# Designing a minibinder against a Bacillaceae competence protein

An exposed leucine stands out on a helix of this Bacillaceae competence protein, with an aspartate one turn away and an arginine a turn beyond that. The starting design, a 72-residue minibinder, lays two helices against this surface.

Target: MKRHEVARHVDQFVLSGVAFLPENVPEVGEQLHLLMEDGRVTTLSVHVNRFLRAIAFYFGTDVSALRHRYGPAIGRKQLIPLPFTGDWVMVPLKVRNPIGRQPVYGWFVAQHICRMEPAAPQQTRVELNGKHVVTVLHSFHFCQAQMRHVRLVRDYYAEIHYARRLPLVMEPGIPYDV

Starting binder: MSESERIEARRREIAELLESVLDAAADQGRDKARVRELMNAARAARFRGDREGLARVAEEARRLLRELERSR

Here is the predicted structure of the unmutated complex.
């Protein structure tokens, strides 16, 4: 898939996307499903990690840099929620069992996760805006912890990017409006 | 309806407006930088709970859509 075609789909996804998932489609091969807030599903011939990097490029950042910054905040080296803005956090959740080197994680926009319910001991149903339902291969307890990690990375993002309330320069002769 | 539900509904409205702007800009081969700026402003306003900020972004998105439609 050409770079400008990927960029066009990134533009649409950052406006109204809720999740993207890798899937092997019979007779077609590896595909990426973009789940949209209005219920549409768009299918692309692009690797999930290439799409994630294209999103990072859209926001002027880097996936590895985000993992490096936010992993320690939650005590993890893997499965790290990535805050692209304070309001837009992508959550990795396992959607298929690994076969060889194929990717196994789907990426979910945290703000579009409506509900999670246990489905089996190691499976959780994730309900998203647009009436999408995705079963992830994690326990319900793990998914709840993942959502707590989302809150932690949002708080750290806000601390880094918004925490400077107002450094007052208290020097003689500098007037202040009260 | 809670304040956060009202804010989310307004964000959703802005996303729909900006999809229309994006489509119109693409049809005319126009630059998309303003769409990105407006969506970033909407997300910042949503994060702060700033309803007035969301209203301003919606109005600017409508203005931009009208401008692009006149250029057809």
């Amino acid at each position: 898939m050409k770079r400008h075609e990927v960029a066009r789909h990134v533009d649409q996804f950052v406006l109204s996307g809720v999740a993207f998932l890798p899937e092997n489609v019979p007779e077609v091969g590896e595909q990426l499903h973009l789940l949209m807030e209005d219920g549409r599903v768009t299918t692309l011939s692009v690797h999930v990690n290439r799409f994630l990097r294209a999103i990072a490029f859209y926001f002027g950042t880097d996936v590895s840099a985000l993992r490096h910054r936010y992993g320690p905040a939650i005590g993890r080296k893997q499965l790290i929620p990535l805050p692209f803005t304070g309001d837009w956090v992508m959550v990795p959740l396992k959607v298929r069992n690994p076969i060889g080197r194929q990717p196994v994680y789907g990426w979910f926009v945290a703000q579009h996760i409506c509900r999670m319910e246990p489905a089996a001991p190691q499976q959780t149903r994730v309900e998203l805006n647009g009436k999408h339902v995705v079963t992830v291969l994690h326990s319900f307890h793990f998914c709840q912890a993942q959502m707590r990690h989302v809150r932690l990375v949002r708080d750290y993002y806000a601390e880094i990017h918004y925490a400077r309330r107002l450094p007052l320069v208290m020097e003689p002769g500098i007037p202040y409006d009260v | 309806m809670s304040e956060s539900e009202r804010i989310e509904a307004r964000r959703r409205e802005i996303a729909e407006l900006l999809e229309s702007v994006l489509d119109a800009a693409a049809d005319q081969g126009r630059d998309k930088a303003r769409v990105r700026e407006l969506m970033n402003a909407a997300r910042a306003a949503r994060f702060r709970g700033d309803r007035e900020g969301l209203a301003r972004v919606a109005e600017e998105a409508r203005r931009l859509l009208r401008e692009l439609e006149r250029s057809r």

Every structure and every effect on binding here is computed, not measured. Each step mutates the template, meaning the best design so far.

## Step 1: Ala15Phe

Binder Ala15, on the first helix, only grazes target Leu15. Would Ala15Phe help or hurt the interaction?

Result: Hurt, the prediction says. The variant finds no reliable pose, perhaps because the ring is too bulky for the gap. The template stays.

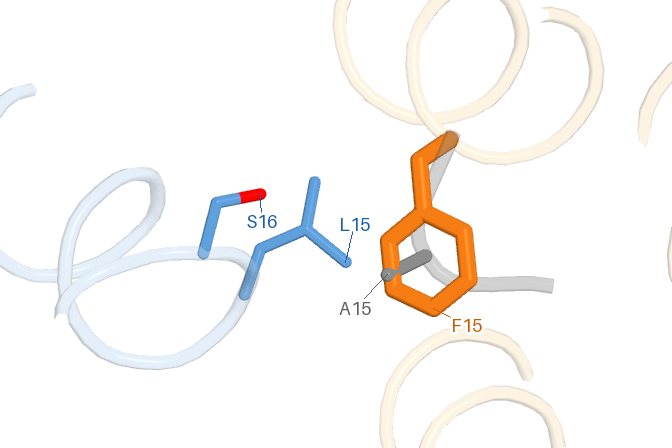
Ala15Phe, with the old side chain gray, the new one orange, and target Leu15 and Ser16 blue. Only one of the repeated predictions is pictured each time, with dashes for its possible hydrogen bonds; the discussion ignores those that don't recur across predictions.

## Step 2: Glu19Gln + Asn40His

Binder Glu19, on the first helix, rests against target Leu15, hydrogen-bonds to Ser16 and pairs with Arg40. Binder Asn40, on the second, brushes target Phe59. Is Glu19Gln + Asn40His expected to increase affinity?

Result: Yes, an increase is expected, and both mutations enter the template. Gln19 keeps only the Leu15 contact, and His40 has no lasting partner. Binder Arg46 and Phe47 lose contact with target Asp87 and Gly86, respectively. These losses do not explain the gain, and neither mutation can be credited alone.

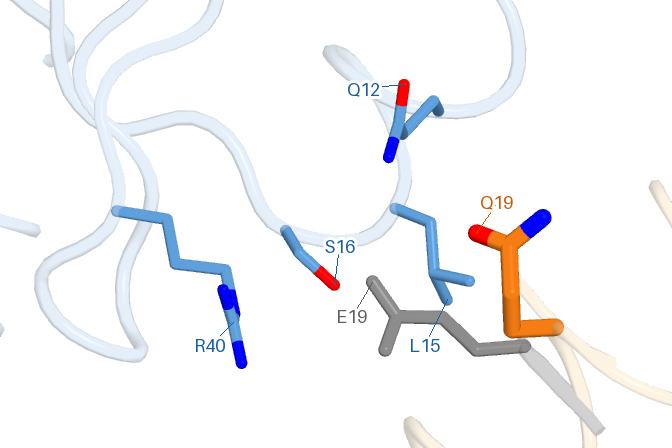
Glu19Gln beside target Gln12, Leu15, Ser16 and Arg40.

## Step 3: Arg43Asp + Arg46Lys

On the second helix, binder Arg43 forms a salt bridge with target Asp87 and leans on Trp88, while binder Arg46 pairs with target Glu37. How would binding shift with Arg43Asp + Arg46Lys?

Result: It is predicted to weaken sharply, so both are discarded. No dependable pose emerges. An aspartate facing target Asp87 plausibly turns attraction into repulsion, though the lysine may contribute too.

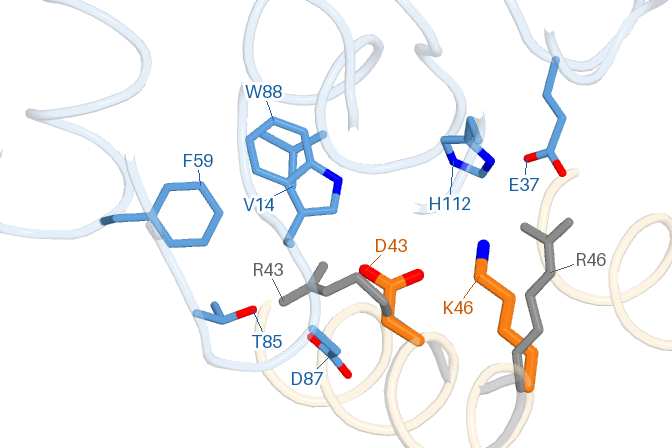
Arg43Asp + Arg46Lys overlaid on the template's pose, near target Glu37, Asp87 and Trp88.

## Step 4: Lys32Gln

Binder Lys32, in the loop between these helices, forms a salt bridge with target Asp11. What's the binding verdict on Lys32Gln?

Result: Unfavorable, with much weaker predicted binding and no trustworthy placement. Neutral glutamine cannot replace the charge pair, which this template seems to depend on. Lys32 stays.

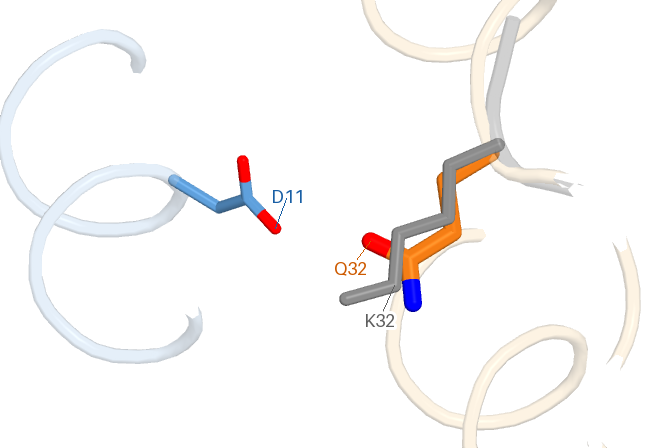
Lys32Gln overlaid on the template's pose, with target Asp11.

## Step 5: Ala44Arg

Binder Ala44, on the second helix, lightly touches target Asp87. Would dropping Ala44Arg mean missing a better binder?

Result: No, drop it; predicted binding declines. Arginine still only skims Asp87, and the binder shifts. Its Met39 reaches target Asp11, but its Gln19 and Arg43 stop nestling against target Leu15 and Asp87. The long side chain may disturb the fit without earning a salt bridge.

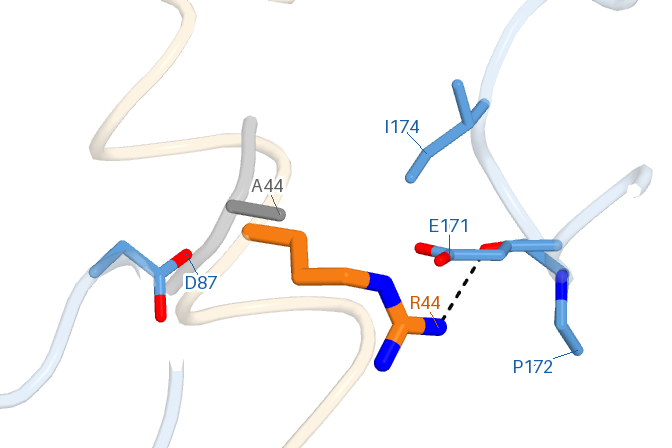
Ala44Arg with target Asp87, Glu171, Pro172 and Ile174.

## Step 6: Leu22Ala

Binder Leu22, on the first helix, lies against target Asp11. Would Leu22Ala help or hurt?

Result: It is predicted to hurt badly, so leucine remains. The variant cannot be placed with confidence. Alanine probably leaves a hollow where the larger hydrophobic side chain meets the target helix.

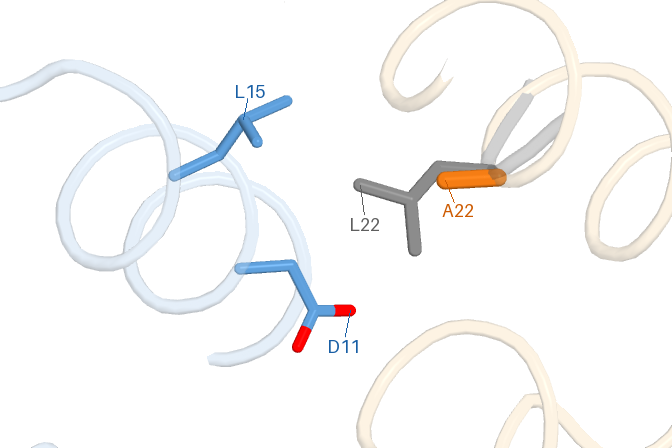
Leu22Ala overlaid on the template's pose, with target Asp11 and Leu15.

## Step 7: Glu8Asp

Binder Glu8, early in the first helix, sits near target Glu37, another negative charge. Is Glu8Asp expected to increase affinity?

Result: No; a decrease is expected, and Glu8 stays. The shorter acid has no stable contact, the binder moves, and its Arg43 gains a hydrogen bond to the backbone of target Val14. Separating like charges should help, so the contacts leave this unexplained.

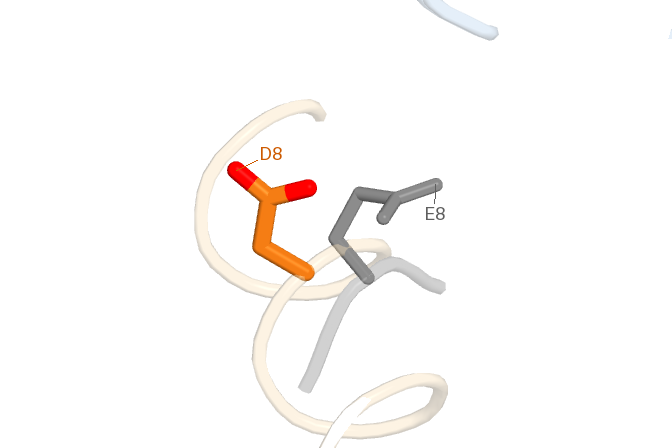
Glu8Asp, with the template overlaid on the new pose and no target residue near enough to draw.

## Step 8: Glu8Gln + Phe47Tyr

Binder Glu8 still neighbors target Glu37, while binder Phe47, on the second helix, rests on target Asp87 and Gln111. How would binding shift with Glu8Gln + Phe47Tyr?

Result: It is predicted to weaken, and neither mutation is kept. Gln8 finds no regular partner. Tyr47 touches target Asp87 and Arg154, hydrogen-bonding to the latter. The contacts offer no clear cause, and either mutation could be responsible.

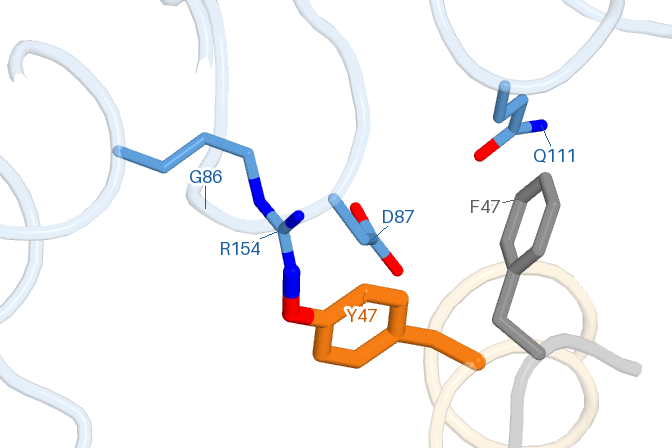
Phe47Tyr with target Gly86, Asp87, Gln111 and Arg154.

## Step 9: Phe47Thr

Binder Phe47 again starts against target Asp87 and Gln111. What's the binding verdict on Phe47Thr?

Result: Unfavorable, with weaker modelled binding, so the template stands. Threonine touches and hydrogen-bonds to Asp87, but binder Arg43 no longer presses against that residue. The cost may come from disturbing this neighbor rather than from losing the ring itself.

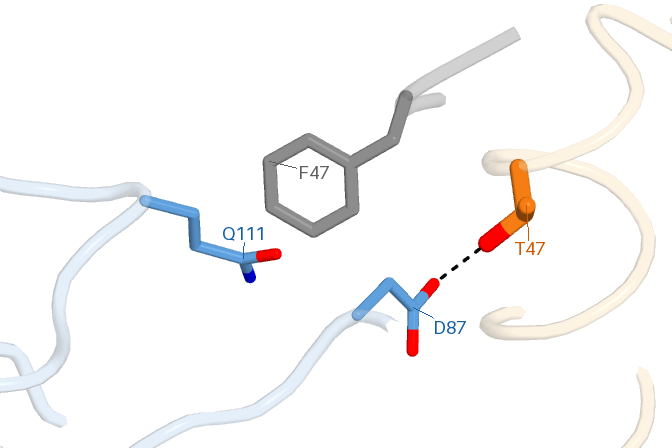
Phe47Thr with target Asp87 and Gln111.

## Step 10: Gln19Met

Binder Gln19 rests against target Leu15. Would leaving out Gln19Met mean missing a better binder?

Result: No, leave it out; computed binding declines. Methionine spreads across target Arg8, Gln12 and Leu15. Binder Asp23 gains a salt bridge to target Arg8, and binder Met39 meets target Asp11. However, binder Arg43 and Phe47 both lose their close fit against target Asp87, which may outweigh the gains.

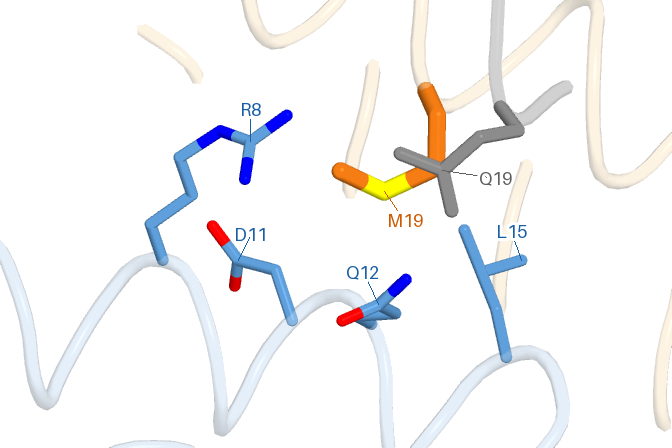
Gln19Met with target Arg8, Asp11, Gln12 and Leu15.

## Step 11: Ala26Tyr

Binder Ala26, late in the first helix, just reaches target Arg8. Would Ala26Tyr help or hurt?

Result: It is predicted to help greatly, and it joins the template. Tyrosine lies against target Arg8 and hydrogen-bonds both to its backbone and to target Asp11. As the pose adjusts, binder Asp23 pairs with Arg8, and binder Arg43 hydrogen-bonds to the backbone of target Val14. The ring likely fills unused space while its hydroxyl anchors it. Binder Lys32 loses its bridge to Asp11, suggesting that the new contacts compensate for it.

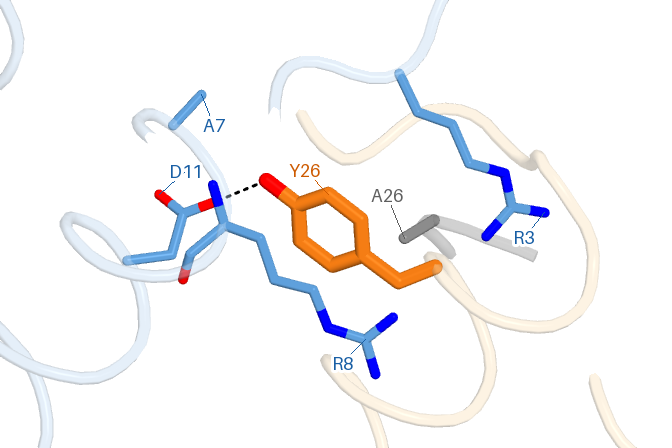
Ala26Tyr with target Arg3, Ala7, Arg8 and Asp11.

## Step 12: Arg11Tyr

Binder Arg11, on the first helix, forms a salt bridge with target Glu37. Is Arg11Tyr expected to increase affinity?

Result: Yes, an increase is expected, making this the new template. Tyr11 hydrogen-bonds to the backbone of target Leu15, and binder Tyr26 to that of target Ala7. Binder Ala15 and Met39 settle against target Leu15 and Asp11, respectively. Meanwhile, binder Gln19 leaves Leu15, and binder Arg43 loses its hydrogen bond to target Val14 and its contact with Trp88. A closer fit along the target helix probably outweighs the losses.

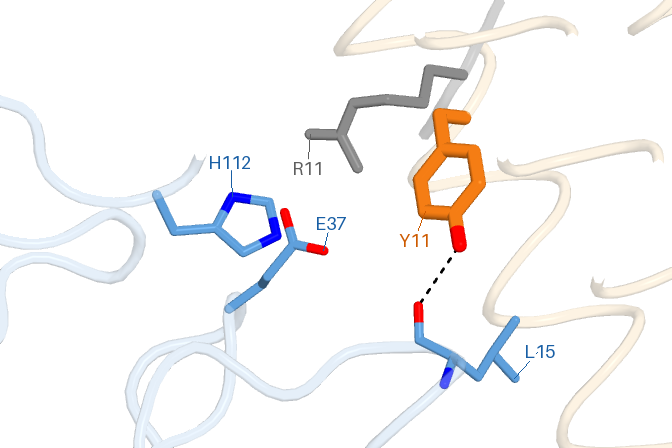
Arg11Tyr with target Leu15, Glu37 and His112.

## Step 13: Tyr11Asp

Binder Tyr11 now hydrogen-bonds to the backbone of target Leu15. How would binding shift with Tyr11Asp?

Result: It is predicted to weaken, so tyrosine stays. The aspartate holds no contact. Binder Gln19 replaces binder Ala15 against target Leu15, binder Arg43 trades target Val14 for Trp88, and binder Glu8 moves away from target Glu37. Aspartate likely lacks both the reach and the donor group for the backbone bond.

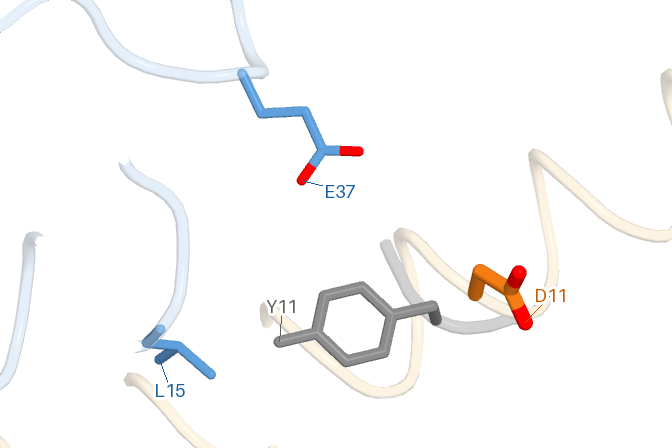
Tyr11Asp with target Leu15 and Glu37.

## Step 14: Phe47Gly

In this template, binder Phe47 lies against target Asp87 and Arg154. What's the binding verdict on Phe47Gly?

Result: Indifferent, with no real change predicted, and the template keeps Phe47. Glycine makes no lasting contact, so the ring apparently adds little here. Phe47Thr belongs to an earlier template, which may explain its different outcome.

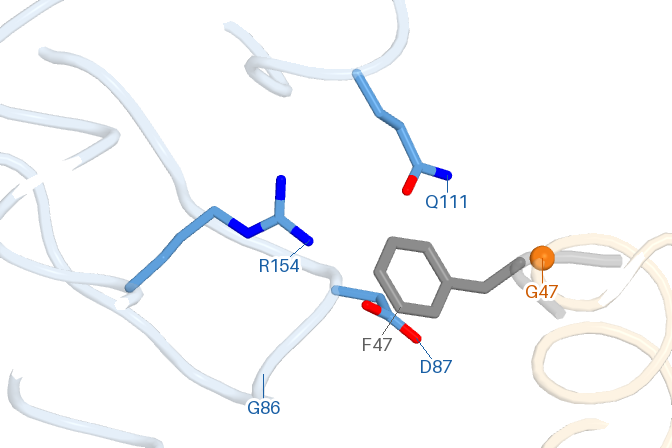
Phe47Gly with target Gly86, Asp87, Gln111 and Arg154.

## Step 15: Glu16Arg

Binder Glu16, on the first helix, has no consistent target partner. Would skipping Glu16Arg mean missing a better binder?

Result: No, predicted binding is about the same, and the template is unchanged. Arginine finds no partner either, which is probably why reversing the charge matters so little.

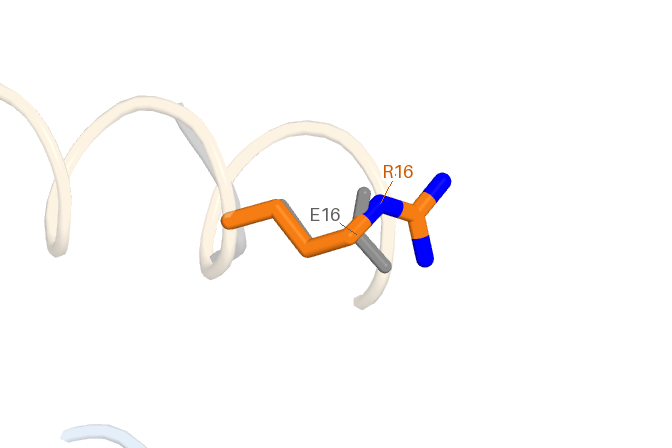
Glu16Arg, with no target residue near enough to draw.

## The final design

The best design comes from step 12 and carries Arg11Tyr + Glu19Gln + Ala26Tyr + Asn40His. It is predicted to bind far better than the start, with a confidently modelled interface.

Final binder: MSESERIEARYREIAELLQSVLDAAYDQGRDKARVRELMHAARAARFRGDREGLARVAEEARRLLRELERSR

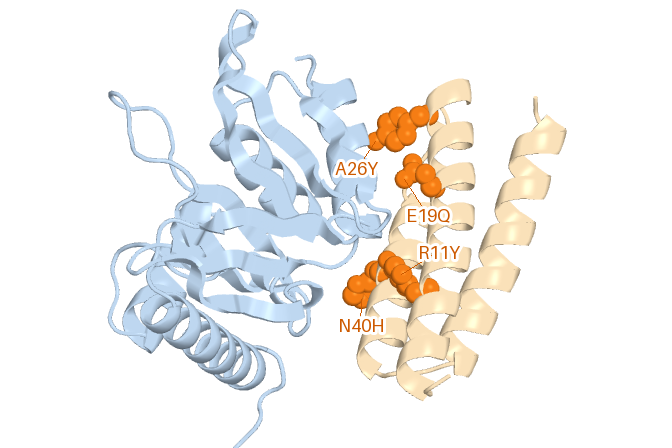
The final complex, with the target pale blue, the binder pale orange and the mutated side chains as orange spheres.

## What this target wants

The predictions favor a close fit along the target helix bearing Arg8, Asp11 and Leu15. On the binder, that means tyrosines at 26 and 11 that reach the target backbone, leucine's bulk at 22 and a small residue at 15. Gln19 and His40 are favored as a pair. Binder Leu18 and Met39 cover target Leu15, binder Asp23 and Asp27 pair with target Arg8, and binder Arg36 pairs with target Asp11, though none of these is tested by mutation.

The predictions also favor keeping binder Lys32, Arg43 and Arg46 near this acidic surface, although that evidence predates the tyrosines and the arginines are only tested together. Binder position 16 tolerates arginine, and 47 tolerates glycine in the final template.

They argue against phenylalanine at 15, arginine at 44, alanine at 22, methionine at 19, aspartate at 8 or 11 and, in an earlier template, threonine at 47. An added contact does not guarantee better predicted binding, so judge each one alongside what changes elsewhere in the interface.